# Editing a minibinder against a Paucidesulfovibrio Hpt domain-containing protein

The target is an Hpt domain-containing protein from Paucidesulfovibrio.

Target sequence: MGQRVDFDPDALMQNLEYDRELLCELLQAYVEDAPIRLAALTSSVENDEPGGVVTAAHSLKGMSSVIRVNGLEQQALELEMAGRDGDMDKIRTLFSTFQHDLERVLVQAREYLATN

Starting binder: QFKLTQTEVILIRYLRDGIKSGKMTPRRRKLLGALLYSMDGDYDDFSQEDLDNIDDDTIDSLFDYVKDNKDDYRSYLSDYFSDDQIDDILDYID

In silico complex, binder last:
Amino acid sequence: MGQRVDFDPDALMQNLEYDRELLCELLQAYVEDAPIRLAALTSSVENDEPGGVVTAAHSLKGMSSVIRVNGLEQQALELEMAGRDGDMDKIRTLFSTFQHDLERVLVQAREYLATN
Amino acid sequence: QFKLTQTEVILIRYLRDGIKSGKMTPRRRKLLGALLYSMDGDYDDFSQEDLDNIDDDTIDSLFDYVKDNKDDYRSYLSDYFSDDQIDDILDYID
């Protein structure tokens, strides 16, 4: 059973010293930009372009770090390293789980924004 | 050298505002160091758990790297911040 990847608003709020306005600003930027970066990643995976994987994964790693989703950050790091190695088989293996987990976190982030 | 995402720009702006208001905690200091260093692409392994485990000596080393490359970092930040904002950030690191 794999480790579940979730958005943890309490951890982010603590990190931002309970500045809810900032938290929502960061989350709004995340939910707007992450699908664009995921689409770029998806295209690079489909077109066997490891350089594009590096660029998109690096962005998603930084974004995930900012909102404190350590699971996505670690998966994005693995994708970035596999991209630097040009290892498209490893990239495809990592990508399926990453896409699923990112889409779940996006749902969670959007739900937080709708109720806060 | 990596470009910042919008989420990262927002967080750096927040940290710069903290510099101006005297609200830089040890955790904010670590966040700033990690974000700036990651722009160069050489130190990409930070996570929130890694920030919790990073000692002050490591953060000092990241700041020393930025100090030694201030012209590069001014160039990196200039797409996102004014010269006055960049001055506040780089002066804090000194």
């Amino acid at each position: 059973m794999g480790q579940r990847v979730d958005f943890d608003p309490d951890a982010l709020m603590q990190n931002l010293e309970y500045d809810r306005e900032l938290l929502c600003e960061l989350l709004q930027a995340y939910v707007e930009d992450a699908p664009i970066r995921l689409a770029a990643l998806t295209s690079s995976v489909e077109n066997d372009e490891p350089g594009g994987v590096v660029t998109a994964a690096h962005s998603l790693k930084g974004m995930s770090s900012v909102i404190r989703v350590n699971g996505l950050e670690q998966q994005a790091l693995e994708l970035e390293m596999a991209g630097r190695d040009g290892d498209m088989d490893k990239i495809r293996t990592l990508f399926s789980t990453f896409q699923h987990d990112l889409e779940r976190v996006l749902v969670q982030a959007r739900e937080y924004l709708a109720t806060n | 050298q990596f470009k910042l995402t919008q989420t990262e720009v927002i967080l750096i702006r927040y940290l710069r505002d903290g510099i101006k208001s005297g609200k830089m905690t040890p955790r904010r200091r670590k966040l700033l160091g990690a974000l700036l260093y990651s722009m160069d692409g050489d130190y990409d392994d930070f996570s929130q758990e890694d920030l919790d485990n990073i000692d002050d000596d490591t953060i000092d080393s990241l700041f020393d790297y930025v100090k030694d490359n201030k012209d590069d970092y001014r160039s990196y930040l200039s797409d996102y911040f004014s010269d006055d904002q960049i001055d506040d950030i780089l002066d804090y690191i000194d």

All structures and binding effects here come from computation, not from measurement.

## R28E

With R28E, predicted affinity for the target fell sharply. Arg28, in the binder's second helix, had formed a salt bridge with the target's Glu17, and the variant could not be placed reliably on the target. The charge reversal probably turned an attraction into a repulsion. The starting design remained the baseline.

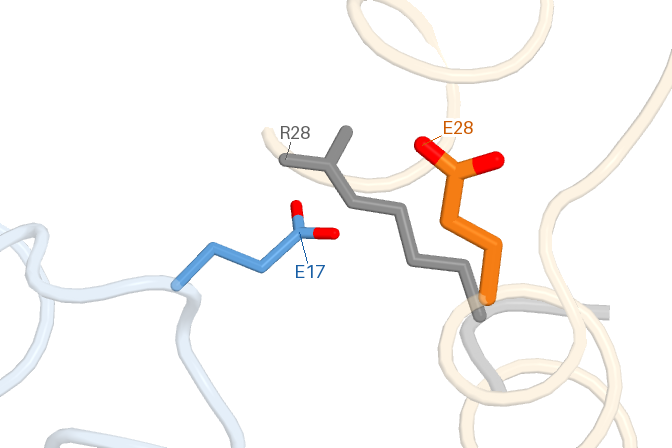
R28E near the target's Glu17, with the old side chain in gray, the new one in orange and target residues in blue. Only one of the repeated predictions is pictured each time, with dashes for its possible hydrogen bonds; the text follows the consensus of the predictions, so the two can differ.

## Y14F/L35A

Compared with the baseline, Y14F/L35A was predicted to bind far worse. Tyr14, in the binder's first helix, had rested against the target's Leu22, while phenylalanine touched Glu21, Leu22 and Glu25. In the second helix, Ala35 lost leucine's faint contact with the target's Val66. Either the missing hydroxyl or the smaller side chain at 35 could have been responsible.

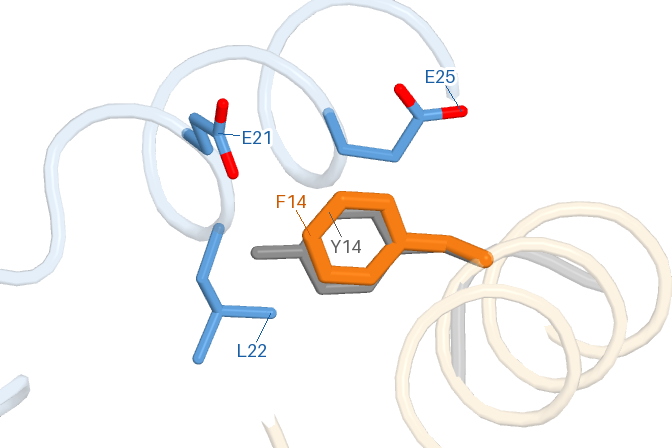
Y14F beside the target's Glu21, Leu22 and Glu25.

## Y14I

Carrying Y14I, the binder formed a much weaker predicted interaction than the baseline. Tyrosine had leaned on the target's Leu22, but with isoleucine no dependable binding arrangement emerged. Hydrophobicity alone was apparently insufficient: a shorter, branched side chain offers neither the ring's reach nor its polar tip.

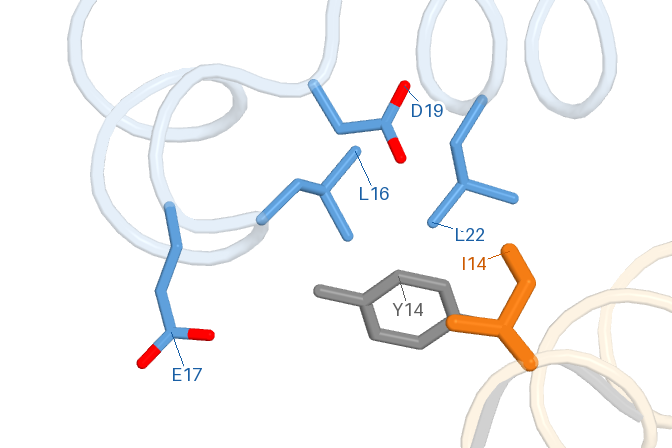
Y14I with the target's Leu16, Glu17, Asp19 and Leu22.

## E49S/L77I

Incorporating E49S/L77I boosted predicted affinity, and this variant became the baseline. Binder loop residue 49 went from grazing the target's Asn70 to grazing Arg68, while residue 77, in the third helix, stayed out of regular contact.

The binder also shifted. Its Arg27 gained a hydrogen bond to the target's Gln14 backbone and moved away from the like charge of Arg68, while its Gln6 left the target's Ala29. That rearrangement may explain the gain, though neither edit can be credited alone.

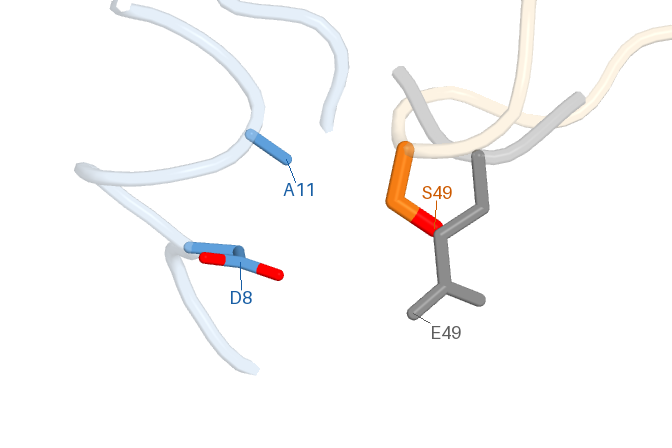
E49S with the target's Asp8 and Ala11.

## R27S/Q48E

Introducing R27S/Q48E decreased the binder's predicted affinity. Arg27, in the second helix, had hydrogen-bonded to the target's Gln14 backbone and Asn15 while lying against Glu17. Serine retained only a contact with Asn15, probably because it was too short to span that patch. In the binder's loop, Glu48 also lost glutamine's light contacts with the target's Arg68 and Asn70.

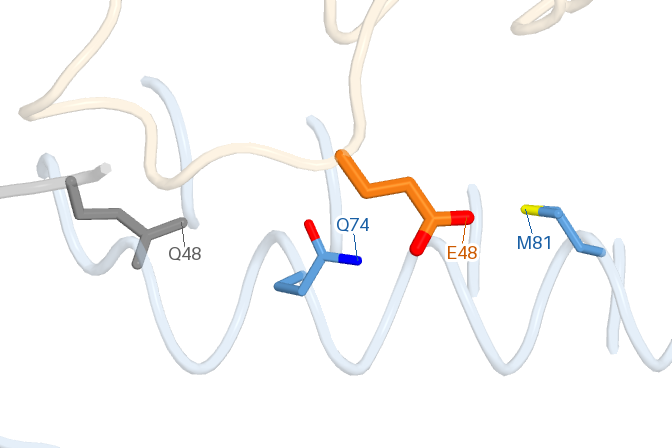
Q48E with the target's Gln74 and Met81.

## S47N/D52P

S47N/D52P pushed predicted binding steeply downward. The binder's loop residues Ser47 and Asp52 had only brushed the target's Asn70 and Gln14, respectively, yet the variant's placement became uncertain. Such faint contacts do not explain the loss. Proline restricts the backbone and may have distorted the loop, but its effect was not isolated.

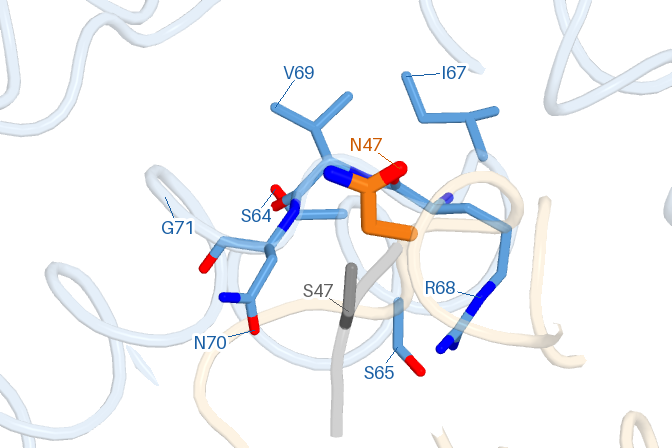
S47N beside the target's stretch from Ser64 to Gly71.

## Q48M

With Q48M, affinity was expected to increase, and the edit joined the baseline. Glutamine had skimmed the target's Arg68 and Asn70. Methionine settled against Ser65 and Val66, and its backbone hydrogen-bonded to the target's Asn15.

The binder's neighboring Ser47 gained a hydrogen bond to the target's Glu73, as did the Ser49 backbone to the target's Arg68. A flexible, nonpolar side chain plausibly suited the surface at Val66 and helped seat the whole loop.

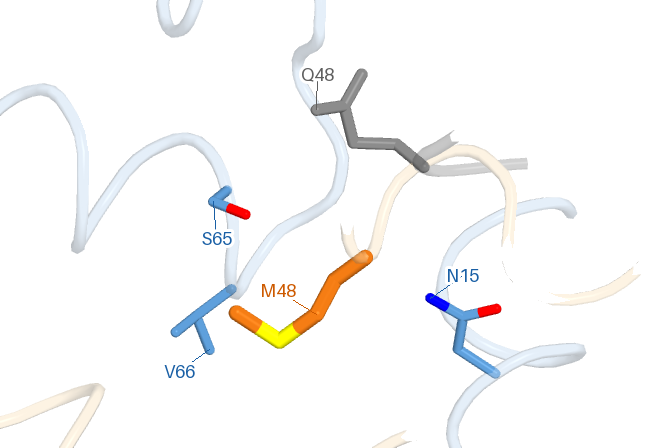
Q48M against the target's Asn15, Ser65 and Val66.

## D50E/L51K

Against the new baseline, D50E/L51K came out worse in the predictions. Binder loop residue 50 made no lasting contact in either form. Leu51 had lain against the target's Asn15, whereas lysine formed a hydrogen bond with Ser65 and a salt bridge with Glu73.

The binder's Asp52 also paired with the target's Arg68, but the bonds from binder Ser47 to target Glu73 and binder Met48 to target Asn15 disappeared. The new charge pairs seemingly did not repay the disruption.

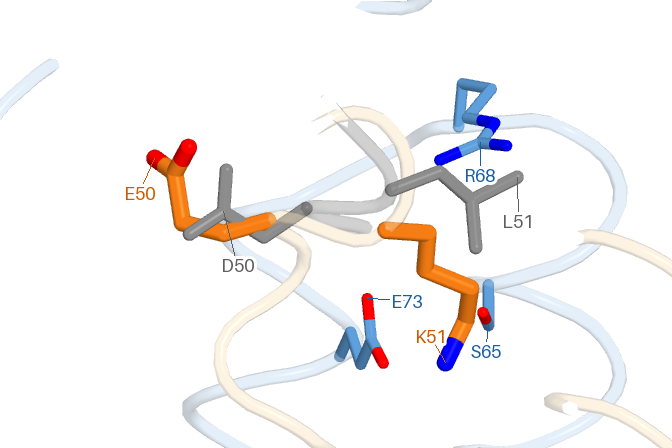
D50E/L51K with the target's Ser65, Arg68 and Glu73.

## T7W/E8H

The binder carrying T7W/E8H had a far weaker modelled interaction than the baseline. In the first helix, Thr7 had nestled against the target's Ala29, Tyr30 and Val66. Tryptophan lay against Gly62, Met63 and Val66 instead, and His8 lost glutamate's slight contacts with Gly62 and Val66.

The binder's Phe2 came away from the target's Val54 and His58, and its Thr5 from the target's Ser59. Despite some new contacts elsewhere, the bulky ring may have displaced this end of the binder.

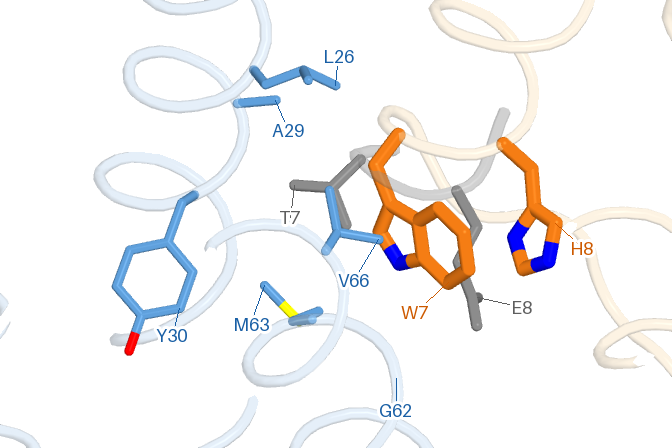
T7W/E8H among the target's Leu26, Ala29, Tyr30, Gly62, Met63 and Val66.

## D52L

Incorporating D52L greatly reduced predicted affinity. In the baseline, the binder's Asp52 hydrogen-bonded to the target's Gln14. Leucine, which has no polar side-chain group, merely grazed Asn15 and Arg68. The backbone bonds from binder Met48 and Ser49 to target Asn15 and Arg68 vanished too, suggesting that aspartate helped hold the loop in position.

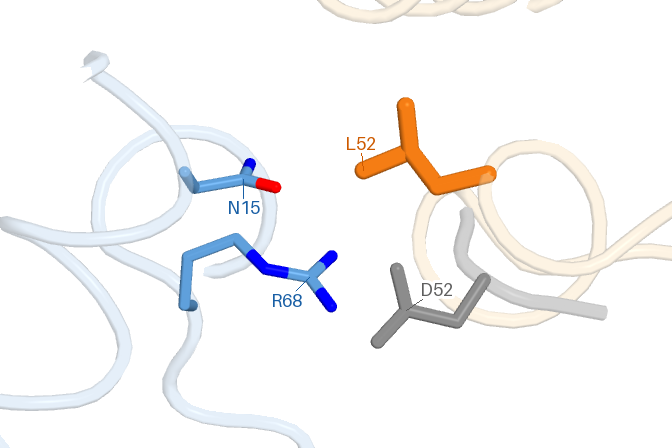
D52L near the target's Asn15 and Arg68.

## T7V/S47H

Introducing T7V/S47H left predicted affinity about the same, so the baseline was retained. Val7, close to threonine in size, kept the contacts with the target's Ala29, Tyr30 and Val66 and added Leu26 and Met63. His47 preserved serine's hydrogen bond to the target's Glu73, although binder Ser49 slipped off target Asn70. Both replacements appeared to fill the old roles, unless opposing effects cancelled out.

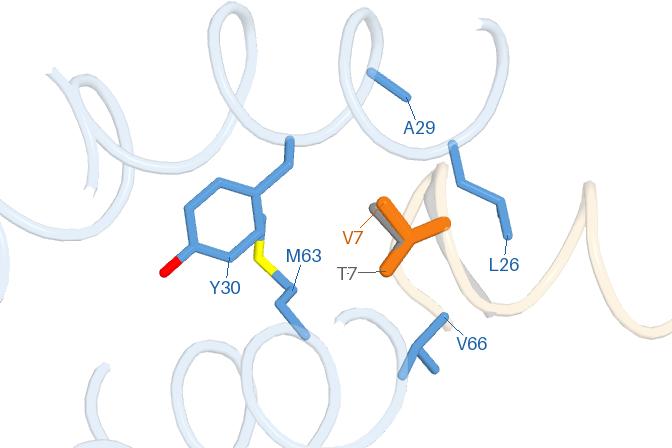
T7V among the target's Leu26, Ala29, Tyr30, Met63 and Val66.

## R27N/D44S

R27N/D44S moved predicted binding downward. Where Arg27 had spanned the target's Gln14, Asn15 and Glu17, the shorter asparagine only hydrogen-bonded to the Asn15 backbone. Binder loop residue 44 traded contact with the target's Leu77 for a backbone bond to Lys61.

Binder Asp52 gained a salt bridge with target Arg68, but the binder's Met48 and Ser49 lost their backbone bonds and its Leu51 left the target's Asn15. Either edit could have unsettled the loop.

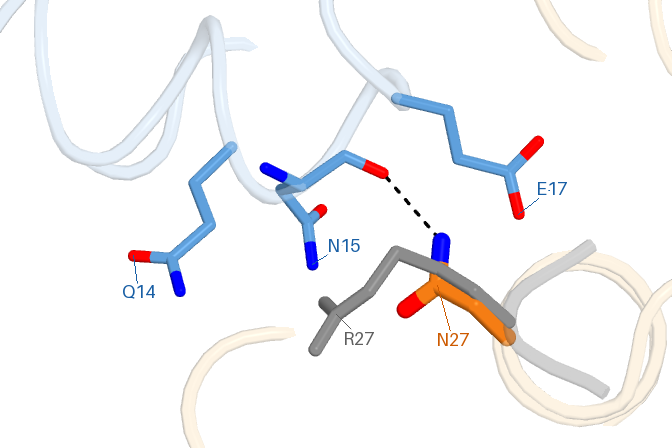
R27N beside the target's Gln14, Asn15 and Glu17.

## Y14A

With Y14A, predicted affinity dropped heavily. Alanine hardly reached the target's Leu22, which tyrosine had covered, and only brushed Glu25. Farther away, the binder's Met48 and Ser49 again lost their backbone bonds, while its Asp52 paired with the target's Arg68. Tyr14 therefore seemed to steady the binder beyond its own patch.

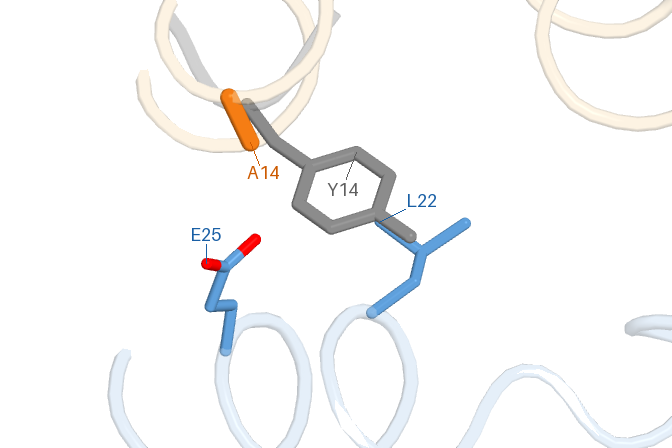
Y14A near the target's Leu22 and Glu25.

## Q6M/E8L

Relative to the baseline, Q6M/E8L was predicted to be far worse. In the binder's first helix, Gln6 had touched the target's Ala29, and Glu8 had lightly met Gly62 and Val66. With both made hydrophobic, the binder had no well-defined position on the target. Those modest contacts do not reveal why, or which edit mattered.

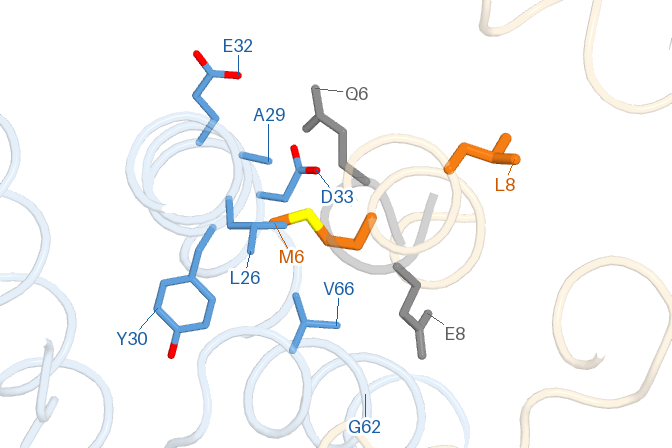
Q6M/E8L with nearby target residues, including Ala29, Asp33, Gly62 and Val66.

## I12L/G18K

Carrying I12L/G18K, the binder made a stronger predicted interaction and became the baseline. Neither first-helix position consistently touched the target, before or after. Binder Thr7 moved from the target's Ala29 and Tyr30 to Leu26, and binder Arg13 lost its salt bridge with target Glu25.

These contacts do not account for the gain. Leucine and lysine generally favor helices more than isoleucine and glycine do, so a steadier helix is one possibility.

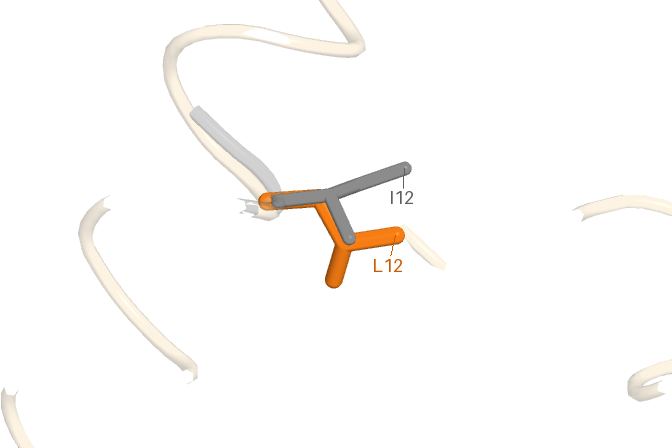
I12L, with no target residue close enough to be drawn.

## T5V/S47D

Incorporating T5V/S47D cut predicted affinity severely. Val5, just before the binder's first helix, kept threonine's contacts with the target's Ser59 and Met63. Asp47, however, replaced serine's hydrogen bond to the target's Glu73 with a nearby like charge.

Repulsion is a plausible cause, particularly since histidine, which can donate a hydrogen bond, had been tolerated there. Valine may have contributed too, as the binder's Phe2, Thr7 and Glu8 also lost contacts.

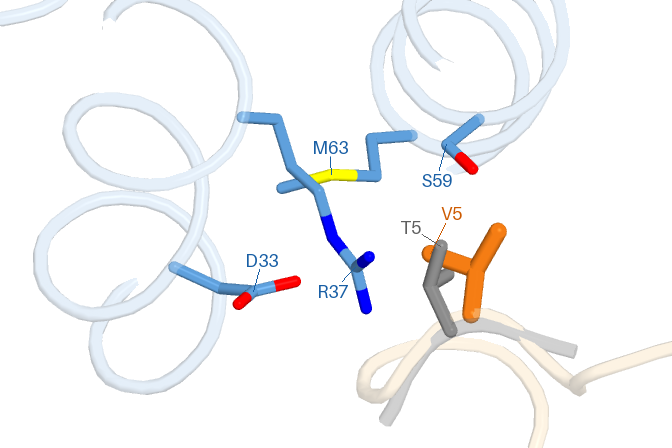
T5V with the target's Asp33, Arg37, Ser59 and Met63.

## R27Q/S49A

Introducing R27Q/S49A left modelled affinity roughly unchanged, and neither edit was kept. Gln27 gave up the target's Gln14 but still hydrogen-bonded to Asn15 and touched Glu17, so a long polar side chain may suffice without a charge.

Ala49 exchanged serine's bonds to the target's Arg68 and Glu73 for a backbone bond to Asn70. The binder's Met48 lost its hold on the target's Asn15 and Val66, perhaps offset by a new backbone bond from binder Met39 to target His58.

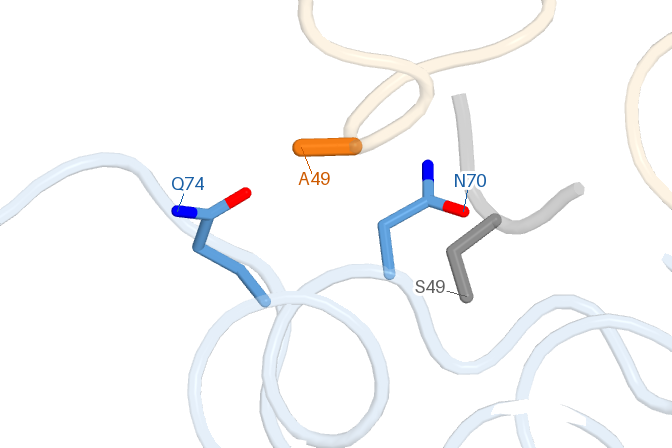
S49A with the target's Asn70 and Gln74.

## Y14M/R27H

Y14M/R27H sent predicted binding lower. In this baseline, binder Tyr14 both touched the target's Leu22 and hydrogen-bonded to Asp19, and methionine kept only the Leu22 contact. His27 stayed against the target's Asn15 and Glu17, bonding to the Asn15 backbone, but no longer reached Gln14. Binder Thr25 also lost its bond to target Glu17. The missing hydroxyl fits the other losses at position 14, though histidine may share the blame.

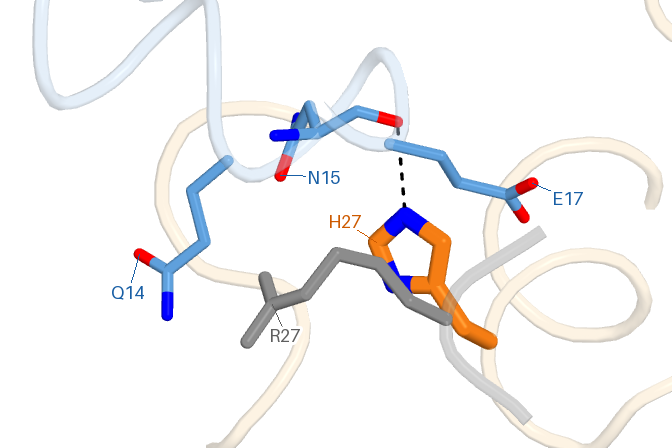
R27H beside the target's Gln14, Asn15 and Glu17.

## T5S/A34I

With T5S/A34I, predicted affinity rose, and both edits were kept. The binder's Ser5 retained threonine's contact with the target's Met63 but not with Ser59. Residue 34, in the second helix, had no persistent target contact as either alanine or isoleucine. The contacts leave the gain unexplained, and neither edit was tried alone.

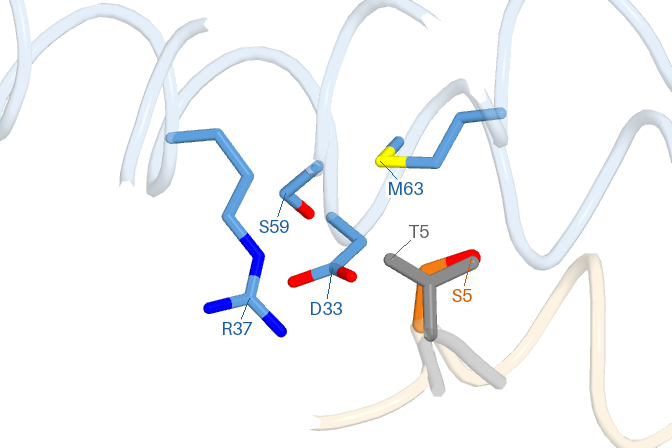
T5S with the target's Asp33, Arg37, Ser59 and Met63.

## The resulting design

The best design combined T5S/I12L/G18K/A34I/Q48M/E49S/L77I. It was predicted to bind far better than the starting binder, with a confidently modelled interface.

Final binder: QFKLSQTEVILLRYLRDKIKSGKMTPRRRKLLGILLYSMDGDYDDFSMSDLDNIDDDTIDSLFDYVKDNKDDYRSYISDYFSDDQIDDILDYID

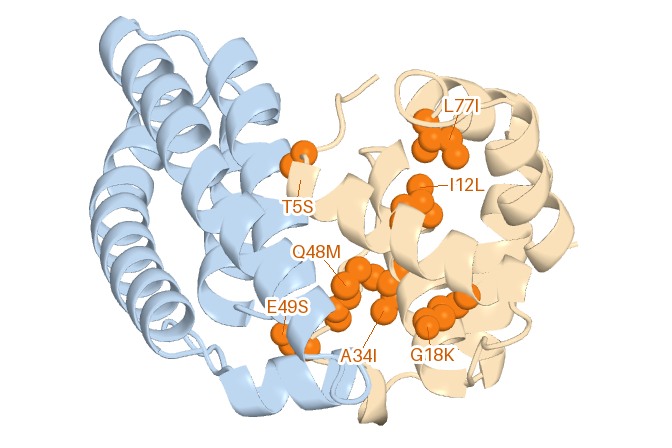
The final complex, with the target in pale blue, the binder in pale orange and side chains that differ from the start as orange spheres.

## What this target wants from a binder

Along the binder's first helix, the predictions favor a compact threonine or valine at 7, near the target's Leu26 and Val66, and tyrosine at 14, covering Leu22 and bonding to Asp19. Binder Phe2, Ile10 and Leu11 supplied further packing, though they were never varied.

At the target's Gln14 to Glu17 stretch, the predictions favor a positive arginine at binder position 28 and a long polar side chain, arginine or glutamine, at 27. In the binder's loop, they favor a hydrogen-bond donor at 47 for the target's Glu73, methionine at 48 against its Ser65 and Val66, leucine at 51 beside its Asn15, and aspartate at 52. Only the preferences at 14, 28, 48 and 52 rest on single edits.

The predictions argue against acidic side chains facing the target's Glu17 or Glu73, replacing binder Tyr14, and leucine or proline at 52. Paired edits also caution against bulk at 7 and replacing Glu8. Extra contacts did not reliably improve predicted binding, while some edits away from the interface accompanied gains, so the binder's own fold may matter too.